A binder for this site on a von Hippel-Lindau disease tumour suppressor beta domain-containing protein from Alphaproteobacteria had to satisfy several kinds of chemistry at once. A helical stretch mixed acidic and basic side chains, the neighbouring strands offered hydrophobic ones, and a loop presented a tyrosine ring and backbone groups able to form hydrogen bonds.

The target sequence, possibly a single domain of the protein, was: MFMKFNDQLIKIHHIFKYFLIIMICFHISNSTLANPKKIIKNVICKEKSIFKDFLENSQNEKLIWFGLSEYGSTITELFSSSKGSWTILETDTNGISCATIGGKDSQILIYNQ

The starting design, a 94-residue minibinder, was: DESAEEEERETAMFLEFLFRRFRRVARRIKSAPKPDEEDVKEYKNLMKWILFIAEELKNMSEKKREYYEKRVKIAAKAFEKVMKSAEESEEEEE

Predicted complex (target, then binder):
């Protein structure tokens, strides 16, 4: 009688441990694979003319690329210098530009045409 | 001066890009029996961009400035016509 209870208790603990391990693995896998990540950044925003003047005259960066967002709500501009420094401006239809990202080093890829 | 010529070229490239898309979106609006709300929104935004960039025309050579001012006026007239037609389609629906 005493041995029968011990055997059942050990089996129950064993099954429970495997179940918990499986549940933990399932939760960990799901949380790491499928979730898009929201990132909030603090950016500096000013009138486009002010930012453009700063980039061109203080940073020696020139406009090398631009694109219009879907439905035309923003224009994105890439400025770059010969030394490799670069800045991305995003400007809304009210003419307010935000410098969302930049760096000291860049390379433009030009493929054969 | 090369800096002024570069800025003039950049302004012209922006405007030509905007005019091409402006005409393309206008054709989509006019070809549909009921204008798509997203196309109308894009058309309005494109007109705003054209007017915003047109503020840089004062910095162009006189010949290019006159050319693009005329292009902007043509675009503004087209905008009024397309928007009026789109509004009339909405009213007929109700």

All structures and outcomes here were computed rather than measured, with each effect judged by comparing how a structure prediction model rated the interfaces. Every round altered the incumbent, the best design up to that point.

At the start, the binder's first helix set Glu6 and Glu10 against target Lys62 and Lys52, and laid Phe14 and Phe17 on the strands around target Phe66. Its second helix ran along the target's Tyr71 loop, with Trp49 reaching the strands beside it.

Round 1 tried N45R, which was predicted to impair binding. Asn45, on the second helix, had hydrogen-bonded to the backbone of target Tyr71 and rested against Gly72 and Thr93. With arginine, the complex could no longer be modelled reliably. A short amide probably suited this close approach to the loop better than a long, charged side chain.

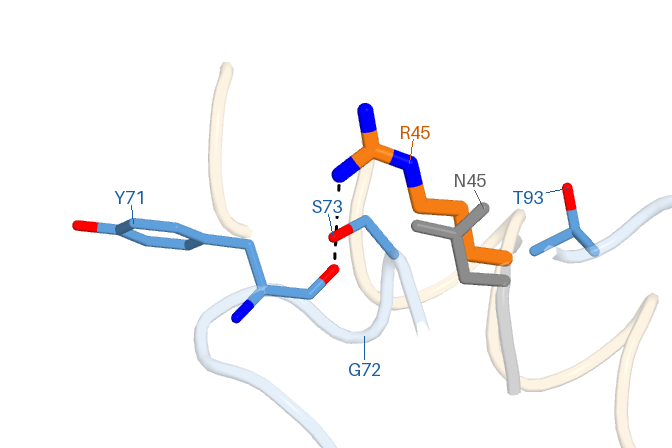
N45R is shown near target Tyr71, Gly72, Ser73 and Thr93, with the old side chain gray, the new one orange and target residues blue. Here and below, any dashes link polar atoms that lie close in one sampled model; the text counts only contacts that most of the models share.

With S3Q in round 2, predicted binding was unchanged. Ser3, at the beginning of the first helix, had no consistent partner, and the longer glutamine only grazed target Glu56 and Asn57. Serine stayed.

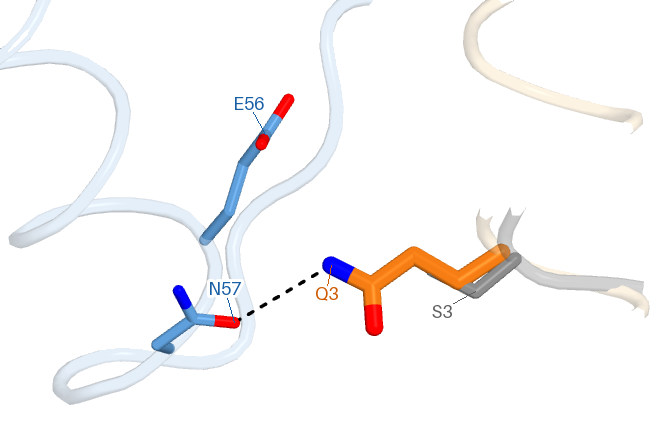
S3Q is shown with target Glu56 and Asn57.

Round 3 made R21N and left predicted binding about the same. Arg21, on the first helix, had leaned on target Leu68, whereas asparagine made no lasting contact. That interaction seemed dispensable, although the incumbent kept its arginine.

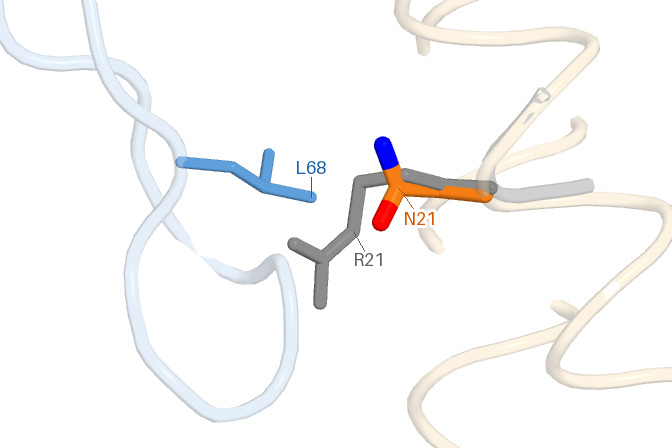
R21N is shown with target Leu68.

Round 4 combined E42D, N45R and F52Y on the second helix, and predicted binding was reduced. Glu42 had lain against target Tyr71, Asn45 had bonded to the loop backbone, and Phe52 had met target Lys48 and Gly95. The variant had no dependable modelled placement. N45R had done the same alone, so this said little about the other two changes.

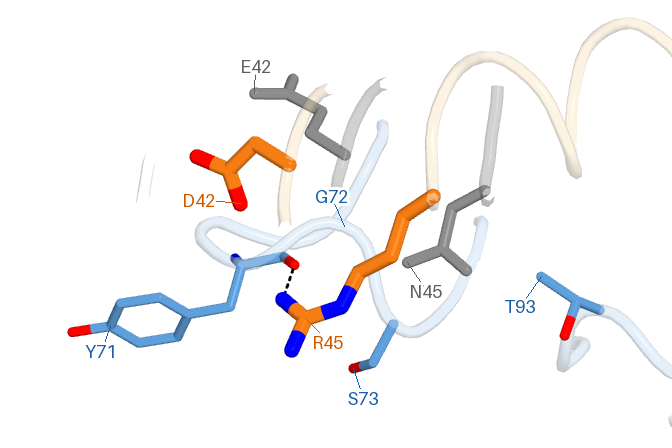
N45R and E42D are shown with target Tyr71, Gly72, Ser73 and Thr93.

In round 5, E6R, E7R and E38N together were predicted to improve binding. On the first helix, Glu6 had formed a salt bridge with target Lys62; Arg6 paired with Glu56 instead while still lying against Lys62. Glu7 had only brushed target Lys52, but Arg7 formed salt bridges with Asp53 and Glu56. On the second helix, Asn38 preserved the hydrogen bond and side-chain contact that Glu38 had made with target Tyr71. Better charge matching with the target's acidic residues was a plausible cause, though no single change could be credited. All three entered the incumbent.

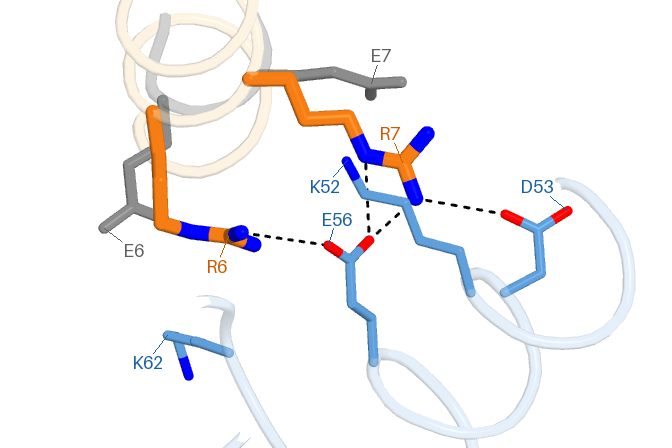
E6R and E7R are shown with target Lys52, Asp53, Glu56 and Lys62.

L46M, in round 6, was expected neither to help nor to hurt. Leu46, on the second helix, had just reached target Leu68, and the flexible methionine settled against both Leu68 and Gly72. The extra contact brought no evident benefit, so leucine remained.

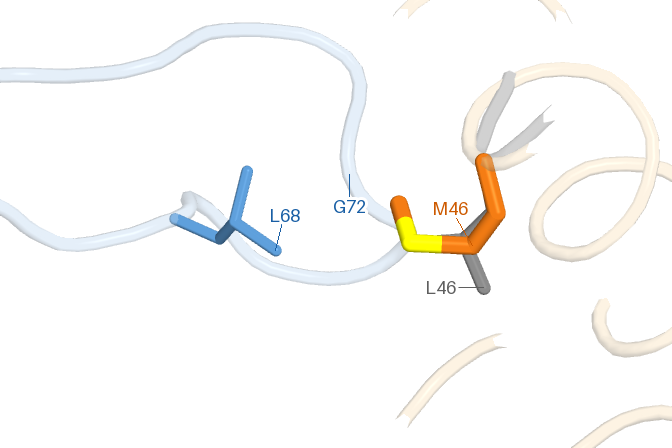
L46M is shown with target Leu68 and Gly72.

Round 7 introduced F14I, and predicted binding was improved. Phe14, on the first helix, had spread across target Leu63, Phe66, Ile75 and Glu77, while isoleucine met only Phe66. The contacts did not explain the gain, though a smaller hydrophobic group may have let the helix sit more comfortably on the strands. Ile14 was carried forward.

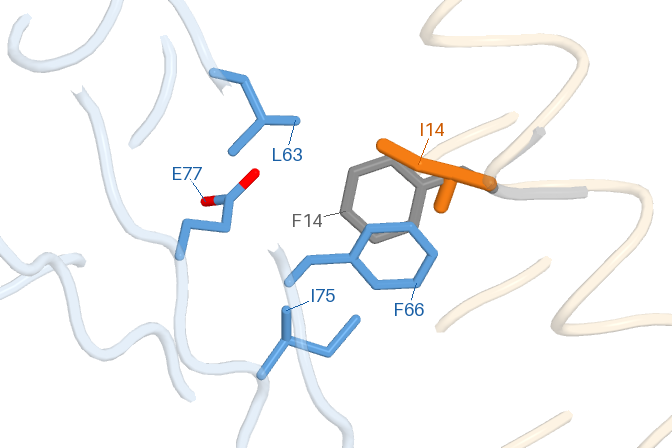
F14I is shown with target Leu63, Phe66, Ile75 and Glu77.

Round 8 tested E42D alone, a change expected to hurt binding. Aspartate touched target Tyr71 as glutamate had. Elsewhere, binder Lys41 gained contact with Tyr71, and binder Arg21 met target Leu68 and hydrogen-bonded to the Ser69 backbone, so lost contacts were not the explanation. The shorter side chain may have offered the ring less nonpolar surface while bringing its charge closer. Glu42 stayed.

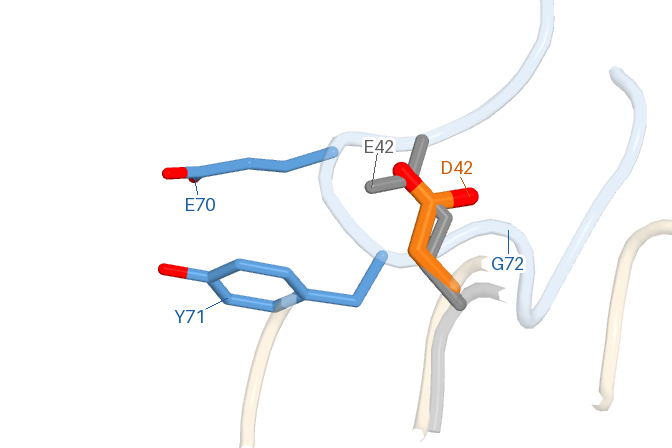
E42D is shown with target Glu70, Tyr71 and Gly72.

After W49L in round 9, predicted binding was essentially unchanged. Trp49 had hydrogen-bonded to the backbone of target Gly72 and covered Thr74, Ile75, Thr91, Asp92 and Thr93. Leucine retained only Ile75 and Thr93, while binder Phe52 picked up target Thr91. That compensation may explain why so large a side chain could be spared, but the incumbent kept tryptophan.

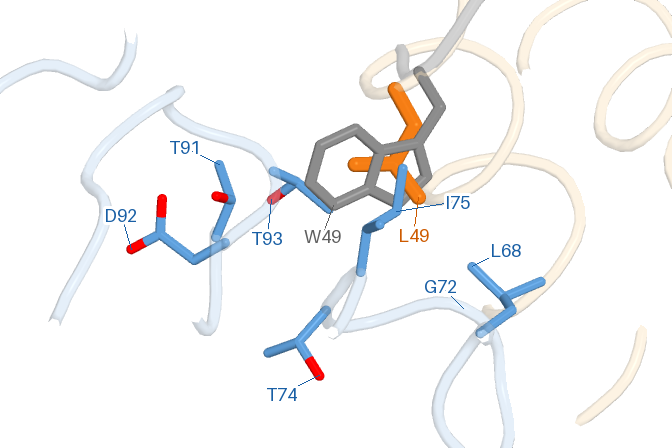
W49L is shown with target Leu68, Gly72, Thr74, Ile75, Thr91, Asp92 and Thr93.

Round 10 brought N38M, with no clear effect on predicted binding. Methionine still lay against target Tyr71 but gave up the hydrogen bond made by asparagine. The bond was apparently not essential, or nonpolar contact made up for it. Asn38 was retained.

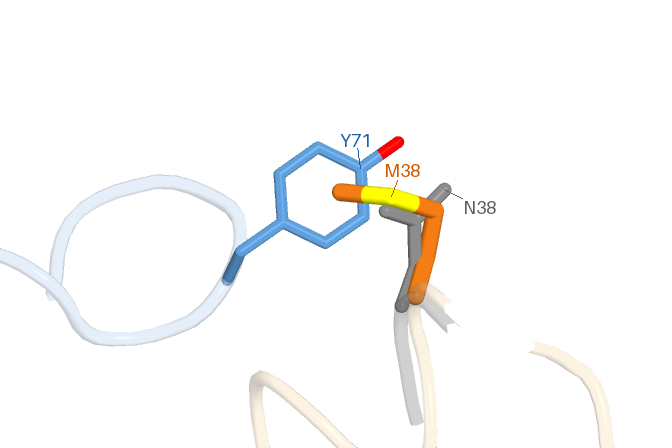
N38M is shown with target Tyr71.

E42L, the change in round 11, was expected to help binding. Leucine took over glutamate's contact with target Tyr71, and binder Lys41 also came against that residue, while binder Asn38 lost its hydrogen bond to it. Together with the aspartate result, this suggested that the ring favored a nonpolar neighbour over a carboxylate. Leu42 joined the incumbent.

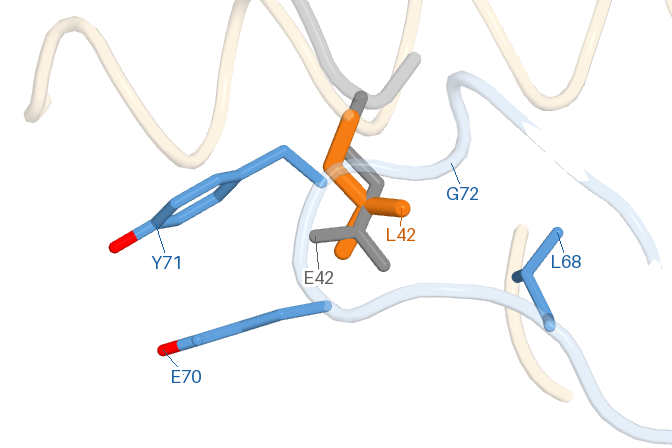
E42L is shown with target Leu68, Glu70, Tyr71 and Gly72.

Round 12 returned to S3Q, and this time predicted binding was improved. Where serine had no steady partner, glutamine again only skimmed target Glu56 and Asn57. Binder Arg7 now also lay against target Lys52, despite their like charges. These contacts gave no clear reason for the gain; the arginines installed nearby since round 2 may have altered the setting. Gln3 was adopted.

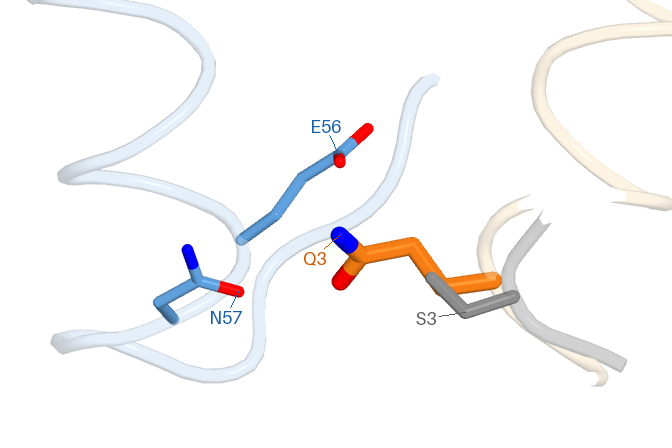
S3Q is shown beside target Glu56 and Asn57.

In round 13, F52V was predicted to impair binding. The binder's Phe52 had rested on target Lys48 and Gly95, but valine made only a glancing contact with Thr93, and binder Arg7 lost its packing against target Lys52. Valine was probably too short to replace a ring that could cover both a lysine's aliphatic stem and the backbone exposed at a glycine. Phenylalanine stayed.

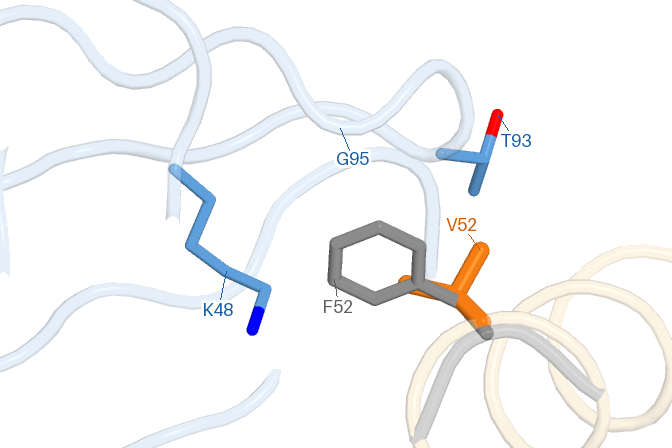
F52V is shown with target Lys48, Thr93 and Gly95.

Round 14 tried L46V, and predicted binding held steady. Both residues made only marginal contact with target Leu68. Since methionine had also been neutral, this position seemed tolerant of hydrophobic side chains of different sizes. Leu46 was kept.

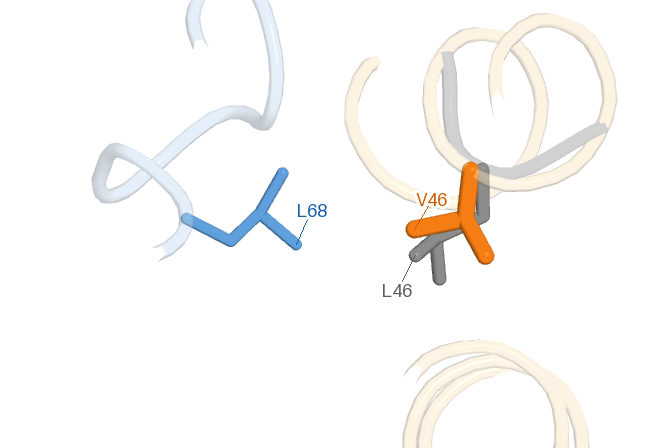
L46V is shown with target Leu68.

K41T in round 15 made no appreciable difference to predicted binding. Lys41, on the second helix, had lain along target Tyr71, which the shorter threonine hardly reached. The lysine contact appeared to contribute little, and the incumbent stood.

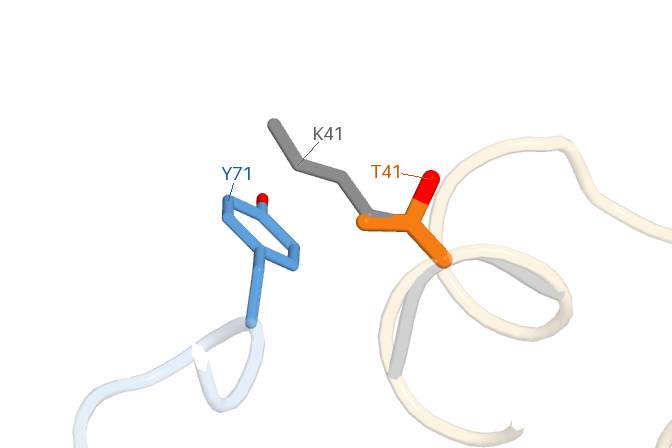
K41T is shown with target Tyr71.

Round 16 applied R6E, and predicted binding was reduced. Restoring the original glutamate recovered the salt bridge with target Lys62 at the cost of arginine's bridge to Glu56. This isolated one of the changes from round 5 and supported keeping Arg6. Pairing with the target's acid seemed more valuable, perhaps because binder Glu10 already placed a negative charge near Glu56.

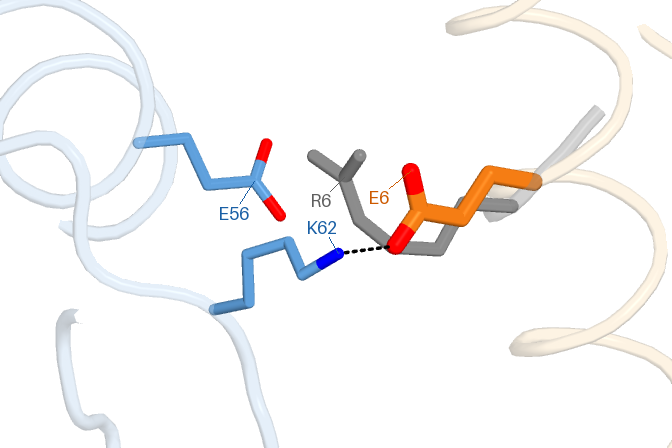
R6E is shown with target Glu56 and Lys62.

Round 17 combined Q3R, L42V and F52Y, which were predicted to impair binding severely. Arg3 formed a hydrogen bond with target Asn57, which glutamine had only grazed. Val42 still touched target Tyr71, and Tyr52 kept phenylalanine's contact with target Gly95 but not with Lys48. That loss, or valine's shorter reach and poorer fit to a helix, may have contributed, but the blame could not be assigned to any one change. None was kept.

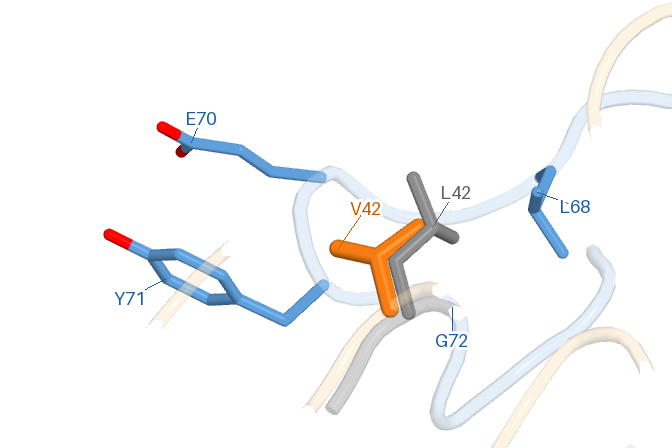
L42V is shown with target Leu68, Glu70, Tyr71 and Gly72.

With I53Y in round 18, predicted binding was improved. Ile53, on the second helix, had made no stable contact with the target. Tyrosine reached across to hydrogen-bond with target Lys48 and lie against Ile75. A ring tipped with a hydroxyl plausibly suited a spot where hydrophobic surface adjoined a charged group, and Tyr53 entered the incumbent.

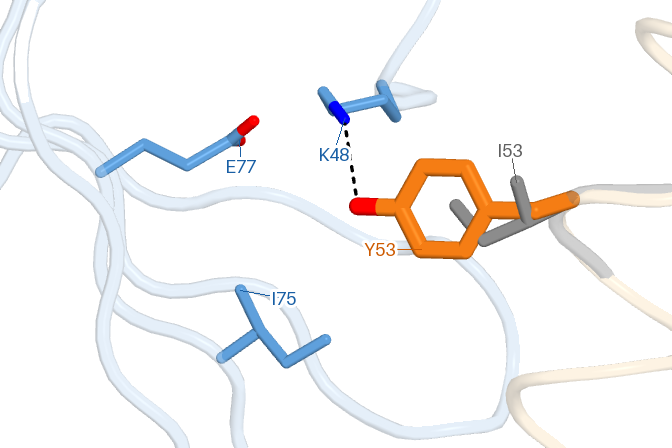
I53Y is shown with target Lys48, Ile75 and Glu77.

Round 19 repeated K41T on the updated incumbent, and predicted binding was again unchanged. Threonine once more reduced the lysine's contact with target Tyr71 to a light touch, reinforcing the impression that this position mattered little. Lys41 remained.

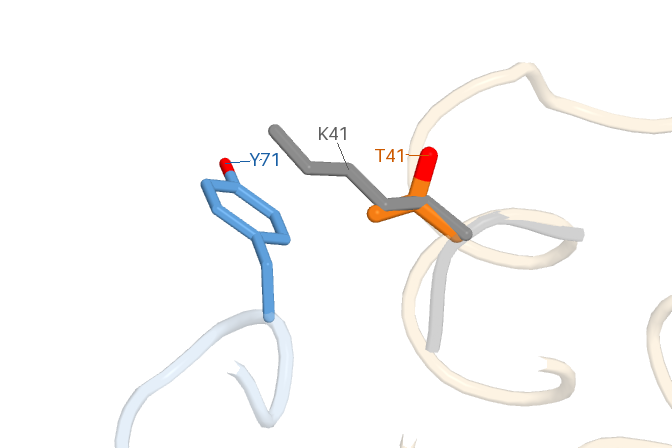
K41T is shown beside target Tyr71.

The best design overall was the one from round 18, carrying S3Q, E6R, E7R, F14I, E38N, E42L and I53Y. Its predicted binding was far better than that of the starting design, and its interface was modelled with confidence.

Its sequence was: DEQAERRERETAMILEFLFRRFRRVARRIKSAPKPDENDVKLYKNLMKWILFYAEELKNMSEKKREYYEKRVKIAAKAFEKVMKSAEESEEEEE

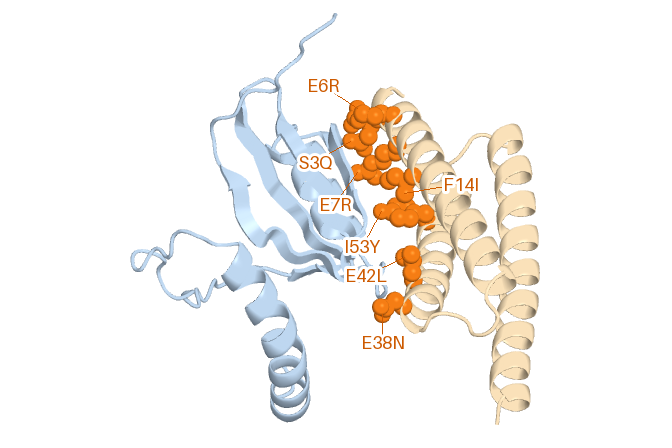
The final complex is shown with the target pale blue, the binder pale orange and the side chains that differ from the start as orange spheres.

On the binder's first helix, the predictions favored arginine at position 6, facing target Glu56, alongside an Arg7 that reached Asp53 and Glu56 but was never tested alone. Gln3 was favored only in the later background. Over target Phe66, isoleucine at position 14 was preferred to phenylalanine. Binder Glu10 and Phe17 stayed in the interface throughout but were never varied.

On the second helix, the predictions favored leucine at position 42 against target Tyr71, asparagine at 45 bonding to the loop backbone, and phenylalanine at 52 with tyrosine at 53 around target Lys48. Trp49 covered a broad area, yet leucine did about as well, and positions 21, 38, 41 and 46 tolerated the changes tried. The predictions argued against acids at binder positions 6 and 42, arginine at 45, valine at 52, and the combination of Q3R, L42V and F52Y. Overall, they favored side chains matched in charge and size to their part of the site, and extra contact alone was a poor guide.